Biochemist: A tyrosine stands out at this site, touched by both helices and loop of a 68-residue minibinder. It belongs to the target, a DUF6378 domain-containing protein from an uncultured Caudovirales phage.

The target reads: MHEQSQIRATTLLNETAEIVKDRGLVYGSPSVNHLRIAKLWSVYLERSIEPEQVAMCMALVKIARLIESPKHLDSYQDAAAYLAIAAEISAIDWDDFDNY

The starting binder reads: LSPERLLEMLRLAEEQRDYQRRQGGPAAEAAAEEPDDDEPMSPYQVRRLIEALRARLVELGVLPPGAQ

Backbone model:
Amino acid sequence: MHEQSQIRATTLLNETAEIVKDRGLVYGSPSVNHLRIAKLWSVYLERSIEPEQVAMCMALVKIARLIESPKHLDSYQDAAAYLAIAAEISAIDWDDFDNY
Amino acid sequence: LSPERLLEMLRLAEEQRDYQRRQGGPAAEAAAEEPDDDEPMSPYQVRRLIEALRARLVELGVLPPGAQ
């Protein structure tokens, strides 16, 4: 059996970009989603949680799955997506977004 | 959690549900009816959170039974 997946990093990143886009069409903007999650977590934890921290925590969840299933490609893509989302969020001027 | 915090969480969850409906339309509606395993705050999880928050607020006497 010569069925060997040849995964190149650039191919993986390109596919991940499409996953992020497609999820945005169904669930909405990652930035809006993470802001709302951060607000929910802050109320529950009684402590300020920032939206980029939410994305970093989700990346850690995906990394934890890889400890048990190191060949699960979807988890690598999800972790990469969350790190990219965290970076995008860190660049947002929330004063301009605050009225959303 | 205090009633005030529970109400704030309910408001936020309802805002998220409404946002997802505007973005996804029928797809978001369908997703709310199916268990979702990997997406944080999927439409399904948001619906279940709203249900749990409302049930707790009814139990505390903050909301009337069967509130819409």
């Amino acid at each position: 059996m010569h069925e060997q997946s040849q995964i190149r990093a650039t191919t993986l990143l390109n596919e991940t970009a499409e996953i992020v886009k497609d999820r945005g069409l169904v669930y909405g903007s990652p930035s809006v989603n993470h802001l709302r999650i951060a607000k929910l977590w802050s109320v529950y934890l009684e402590r300020s949680i920032e939206p980029e921290q939410v994305a970093m925590c989700m990346a850690l969840v995906k990394i934890a799955r890889l400890i048990e299933s190191p060949k699960h490609l979807d988890s690598y893509q999800d972790a990469a997506a969350y790190l990219a989302i965290a970076a995008e969020i860190s660049a947002i001027d929330w004063d301009d977004f605050d009225n959303y | 959690l205090s009633p005030e915090r529970l109400l704030e969480m309910l408001r936020l969850a309802e805002e998220q549900r409404d946002y997802q409906r505007r973005q996804g339309g029928p797809a978001a509606e369908a997703a709310a009816e199916e268990p979702d395993d990997d997406e944080p705050m999927s439409p399904y999880q948001v619906r279940r959170l709203i249900e749990a928050l409302r049930a707790r607020l009814v139990e505390l006497g903050v909301l009337p039974p069967g509130a819409q």

Structural biologist: That is target Tyr27. None of these binders has been made or tested; structures and binding effects alike are predictions.

Biochemist: Is the binder mutant with Leu12Arg and Glu15Asp likely to gain or lose affinity?

Structural biologist: Likely to lose it, so the start remains the running best. In the first helix, Leu12 lies against target Arg36, Lys39 and Leu40, while Glu15 pairs with Arg36. The mutant cannot be placed reliably, so repulsion of arginine by this basic patch is only a guess.

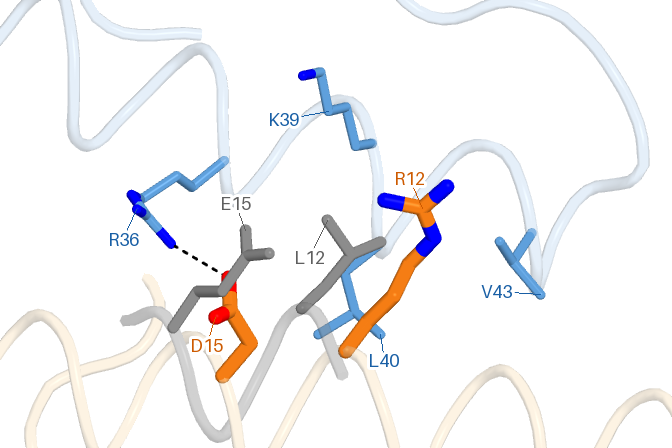
Leu12Arg and Glu15Asp near target Arg36, Lys39 and Leu40, with old side chains gray, new ones orange and target residues blue. These views use one predicted model apiece and draw its polar contacts as dashes; a bond that most other predictions lack is treated as absent in the text.

Biochemist: How do Gln20Arg and Asp38His affect recognition?

Structural biologist: Predicted recognition improves, and both carry forward. Arg20 keeps the contact with target Tyr27 and adds a hydrogen bond to Asn33. In the binder's loop, residue 38 trades salt bridges with target Lys62 and Arg65 for hydrogen bonds to Arg23 and Asp78 and contact with Asp74. Either mutation could be responsible.

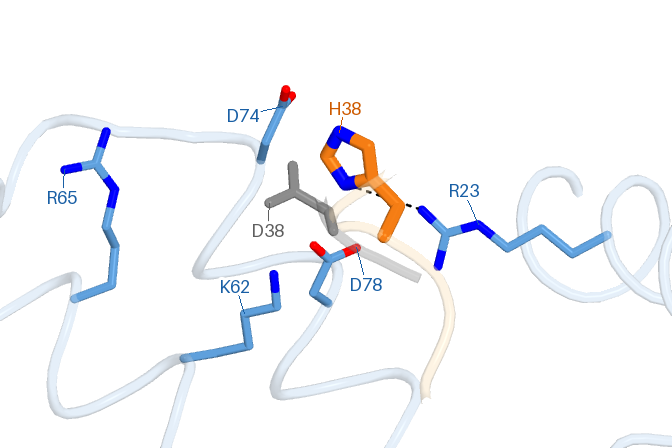
Asp38His among target Arg23, Lys62, Arg65, Asp74 and Asp78.

Biochemist: Do Gln16Phe and Gln23Glu confer improved recognition?

Structural biologist: Yes, modelled recognition improves, making this the running best. Phe16 gives up a hydrogen bond to target Asn33 but rests against Asn33, Arg36 and Ile37, plausibly burying more nonpolar surface. Glu23 touches target Gly28 as glutamine does, though it may contribute too.

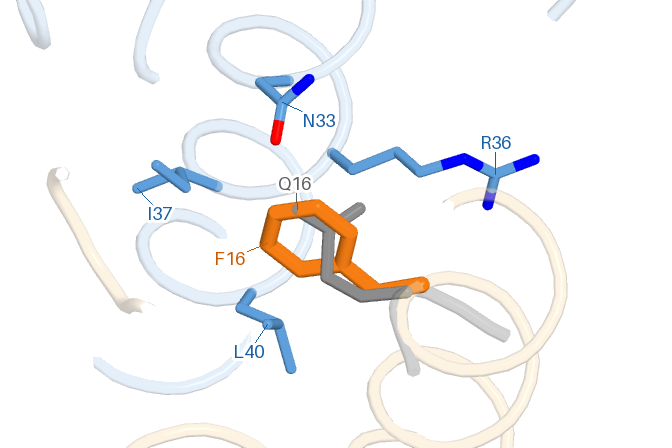
Gln16Phe beside target Asn33, Arg36 and Ile37.

Biochemist: Would Phe16His with Glu39Leu gain or lose affinity?

Structural biologist: It likely loses a great deal. His16 restores the hydrogen bond to target Asn33 but is more polar beside Ile37. Leu39 adds contact with target Arg23, while binder Asp36 loses its hydrogen bond to target Tyr27. Helix or loop could be at fault.

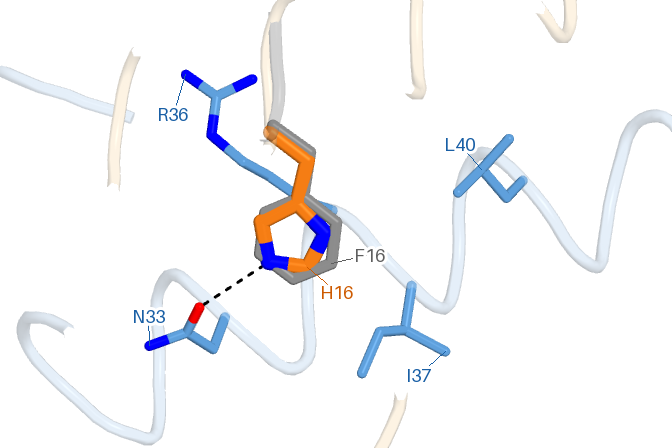
Phe16His beside target Asn33, Arg36 and Ile37.

Biochemist: I wonder what Gly24Trp and Asp37Gln do to recognition.

Structural biologist: Predicted recognition suffers badly. Binder Gly24 only grazes target Leu25 and Val26; tryptophan reaches Gly28, and binder Arg20 rearranges its contacts, suggesting crowding. Gln37 keeps a backbone hydrogen bond to target Lys62 but forfeits the salt bridge with Arg65.

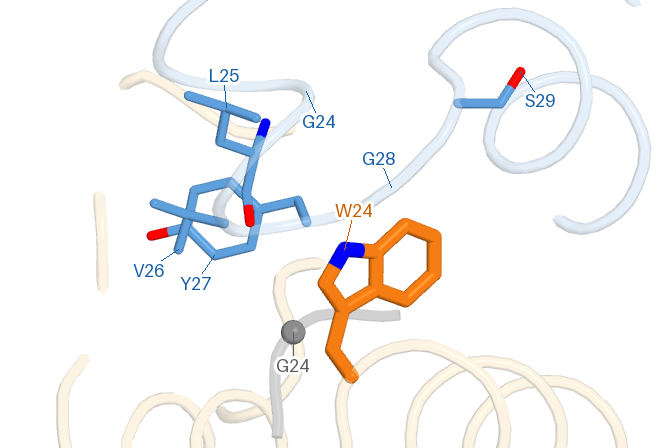
Binder Gly24Trp near target Leu25, Val26 and Gly28.

Biochemist: Do Tyr19Val and Ala31Lys improve recognition?

Structural biologist: No, it is predicted to worsen. Tyr19 spans target Gly28, Val32 and Arg36 and hydrogen-bonds to the Ser29 backbone; the shorter valine reaches only Arg36. Lys31, in the second helix, adds contact with target Val26, apparently without compensating.

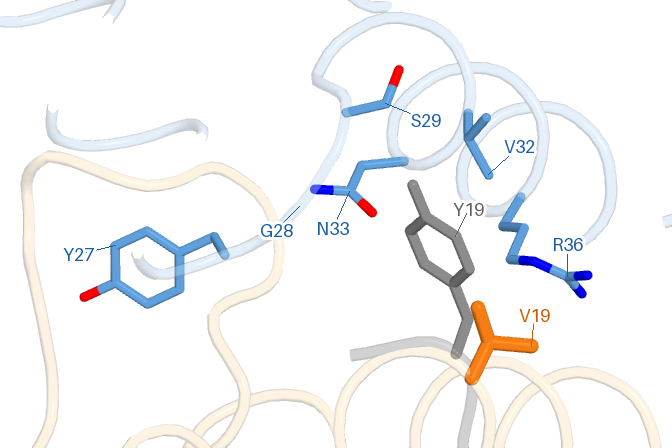
Tyr19Val near target Gly28, Ser29, Val32 and Arg36.

Biochemist: Assess the affinity with Phe16Trp and Asp36Tyr.

Structural biologist: A large loss is expected. Trp16 actually adds contact with target Leu40 and a hydrogen bond to Asn33. But Tyr36 drops the bond to target Tyr27 and finds no stable partner, and neighboring loop contacts go too. The loop change may outweigh the larger ring.

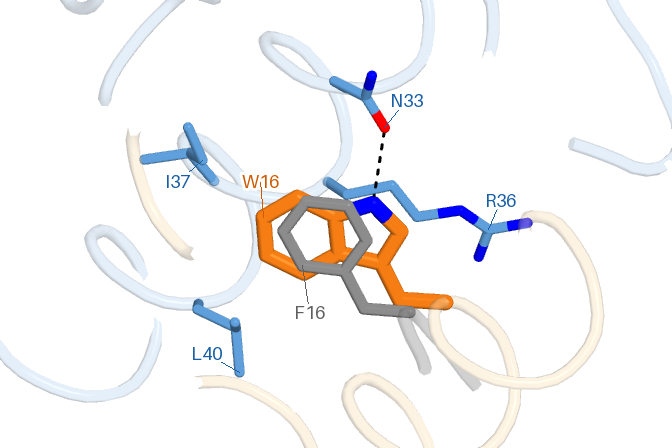
Phe16Trp beside target Asn33, Arg36, Ile37 and Leu40.

Biochemist: What is the effect of Phe16Met and Pro40Ile?

Structural biologist: Computed recognition suffers. Met16 touches the same residues as phenylalanine. Ile40 retains proline's contacts with target Ile37, Met58 and Tyr82, adding Trp41 and a backbone hydrogen bond to Tyr82. These contacts don't explain the loss.

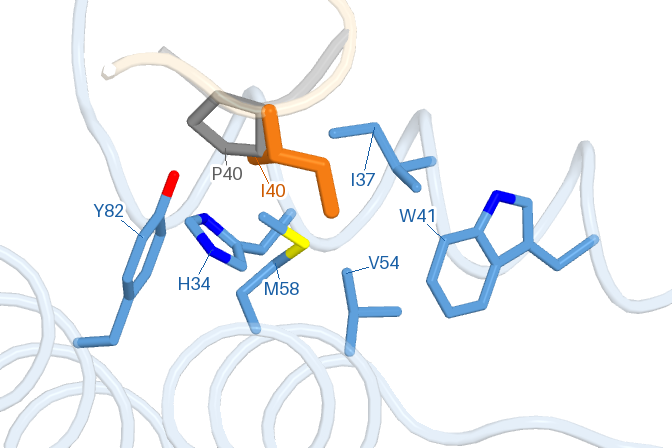
Pro40Ile among target Ile37, Trp41, Met58 and Tyr82.

Biochemist: Do Ala31Ile and Asp37Tyr give better recognition?

Structural biologist: No, the prediction is much worse. Ile31 loses alanine's contact with target Tyr27, and binder Arg20 also leaves that ring. Tyr37 cannot form the salt bridge to target Arg65. Either loss could matter.

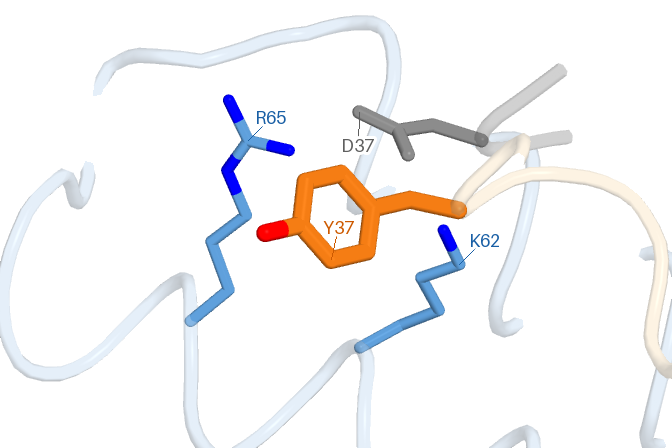
Asp37Tyr near target Lys62 and Arg65.

Biochemist: Is affinity likely to rise or fall with Arg20Tyr and Glu39Met?

Structural biologist: Likely to fall. Both positions still touch target Tyr27, and Tyr20 keeps the hydrogen bond to target Asn33. The cost may be indirect, since binder Tyr19 leaves target Gly28 and binder Met41 leaves target Leu40.

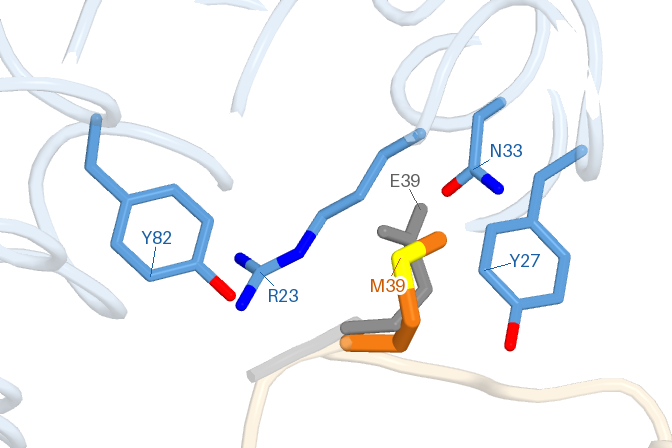
Glu39Met near target Arg23 and Tyr27.

Biochemist: Help me understand the effect of Glu15Arg and His38Arg.

Structural biologist: Modelled recognition suffers. Arg15 abolishes the salt bridge with target Arg36. Arg38 gains salt bridges to target Asp74 and Asp78 but sits close to Arg23. Both mutations put positive charge near a target arginine, which may outweigh those gains.

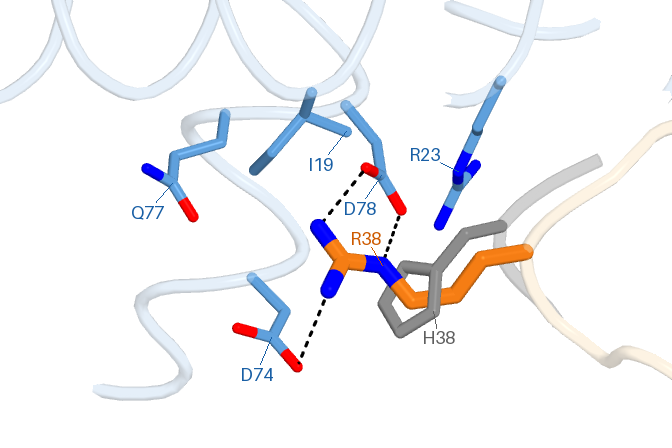
His38Arg among target Arg23, Asp74 and Asp78.

Biochemist: Do Ala13Ile and Glu39Leu confer improved recognition?

Structural biologist: No, predicted recognition worsens sharply, although Ile13 sits more fully against target Leu40 and Leu39 reaches target Arg23. As in the other Glu39Leu mutant, binder Asp36 loses its hydrogen bond to target Tyr27. That suggests leucine disturbs the loop, though neither mutant isolates it.

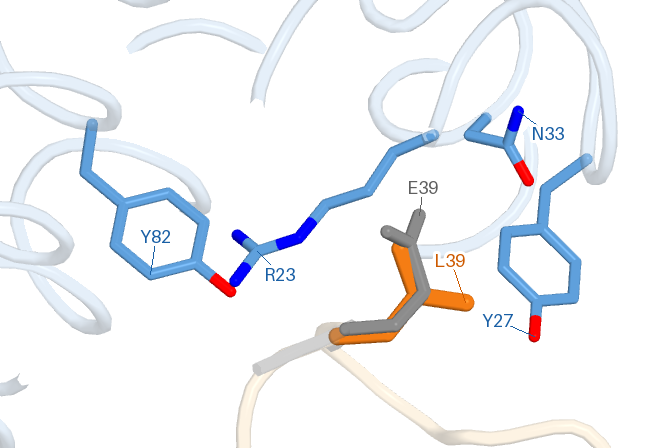
Glu39Leu near target Arg23 and Tyr27.

Biochemist: Would Asp37Asn with Pro40Gln gain or lose affinity?

Structural biologist: It is expected to lose. Asn37 gives up both the salt bridge to target Arg65 and the backbone bond to Lys62. Polar Gln40 keeps only target Met58, losing Ile37 and Tyr82, so the loop seems less well anchored.

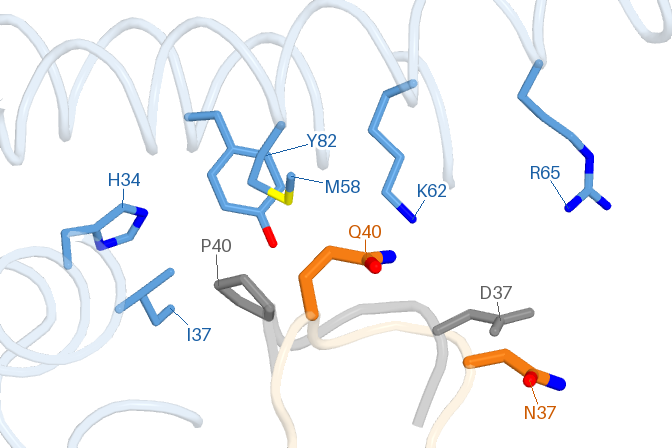
Pro40Gln and Asp37Asn near target Met58, Lys62, Arg65 and Tyr82.

Biochemist: How does recognition respond to Tyr19Met and Pro40Tyr?

Structural biologist: It suffers greatly in the prediction. Met19 retains only target Arg36 and has no hydroxyl for the Ser29 backbone. Tyr40 touches only target Met58, perhaps because it is too bulky to settle where proline does.

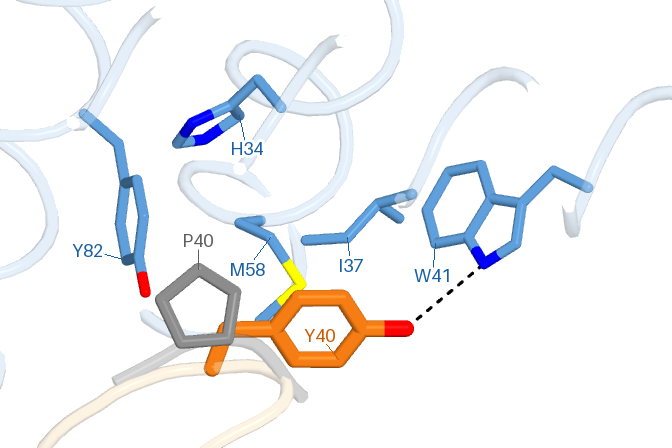
Pro40Tyr near target Ile37, Met58 and Tyr82.

Biochemist: Do Pro40Ala and Gln45Glu improve recognition?

Structural biologist: Yes, computed recognition improves, and both join the running best. Ala40 loses target Ile37 but keeps Met58 and Tyr82, and its backbone hydrogen-bonds to Tyr82. Ile40 makes that bond too, so small size may matter. Glu45, in the third helix, has no lasting target contact but could act indirectly.

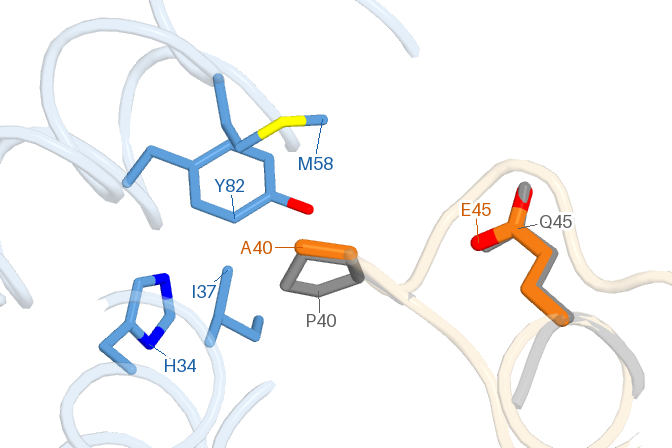
Pro40Ala and Gln45Glu, shown with target Ile37, Met58 and Tyr82.

Biochemist: Assess the affinity with Arg5Glu and Ala40Ser.

Structural biologist: A loss is predicted. Glu5 turns a salt bridge with target Glu46 into a meeting of like charges. Ser40 keeps alanine's contacts and adds a hydrogen bond to target Tyr82, so the charge reversal seems the likelier cause.

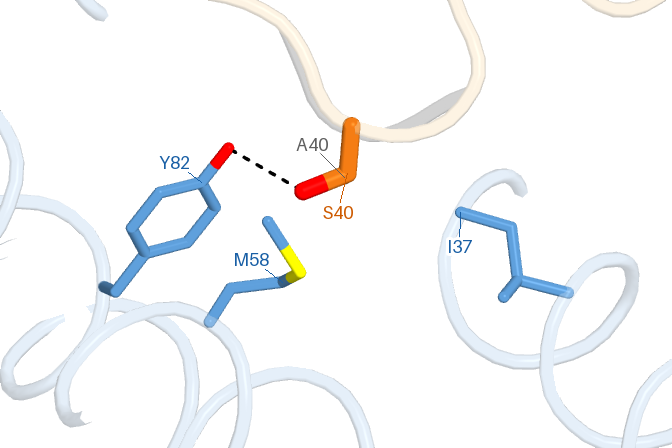
Ala40Ser near target Ile37, Met58 and Tyr82.

Biochemist: I wonder how Tyr19Ile and Pro43Ile affect recognition.

Structural biologist: Predicted recognition suffers severely. The mutations remove the tyrosine that bonds to target Ser29 and the proline that rests on target Tyr27. No reliable bound arrangement emerges, so the new contacts are unknown.

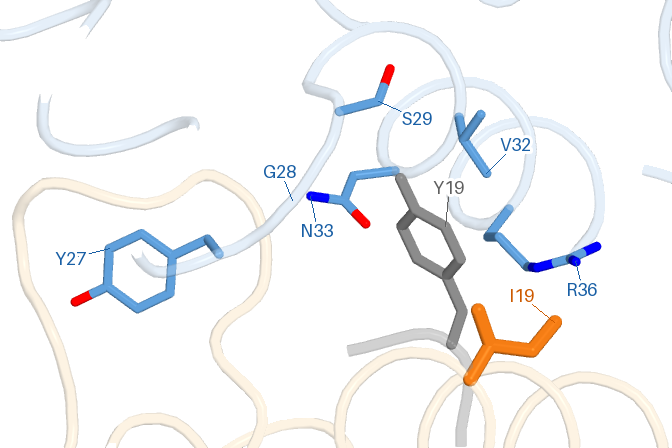
Tyr19Ile near target Gly28, Ser29, Val32 and Arg36.

Biochemist: Which design is best overall?

Structural biologist: The one carrying Gln16Phe, Gln20Arg, Gln23Glu, Asp38His, Pro40Ala and Gln45Glu. It is predicted to bind far better than the start, with a confidently modelled interface.

Its sequence is: LSPERLLEMLRLAEEFRDYRRREGGPAAEAAAEEPDDHEAMSPYEVRRLIEALRARLVELGVLPPGAQ

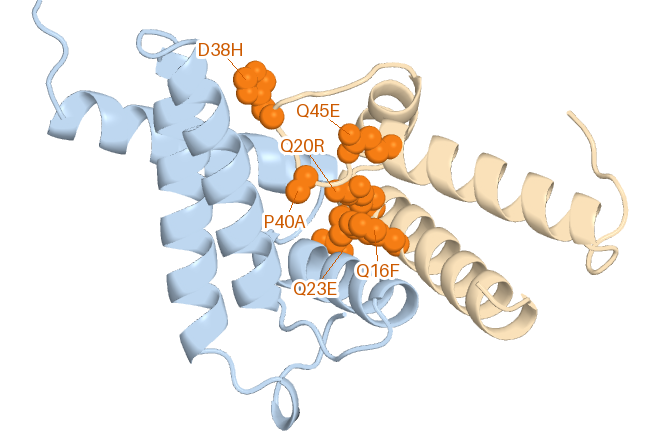
The final complex, with the target pale blue, the binder pale orange and the mutated side chains as orange spheres.

Biochemist: So what does this target want from a binder?

Structural biologist: The mutations come in pairs, so each preference is an inference. Along the binder's first helix, the predictions favor complementary charges: Arg5 opposite target Glu46, and Glu15 opposite target Arg36. They favor nonpolar Leu12 against target Leu40, a phenyl ring at 16 over target Ile37, and Tyr19 reaching the backbone of target Ser29. Arg20 links target Tyr27 and Asn33, while binder Pro43 also covers that tyrosine.

In the loop, they favor Asp36 bonding to target Tyr27, Asp37 facing target Lys62 and Arg65, and His38 bonding to target Asp78, with glutamate kept at 39 and a small alanine at 40 against target Met58 and Tyr82. They disfavor like charges facing each other, aliphatic replacements for Tyr19, neutral residues at 37 or 39, and bulk at binder positions 24 or 40. Extra contacts alone do not ensure better predicted binding.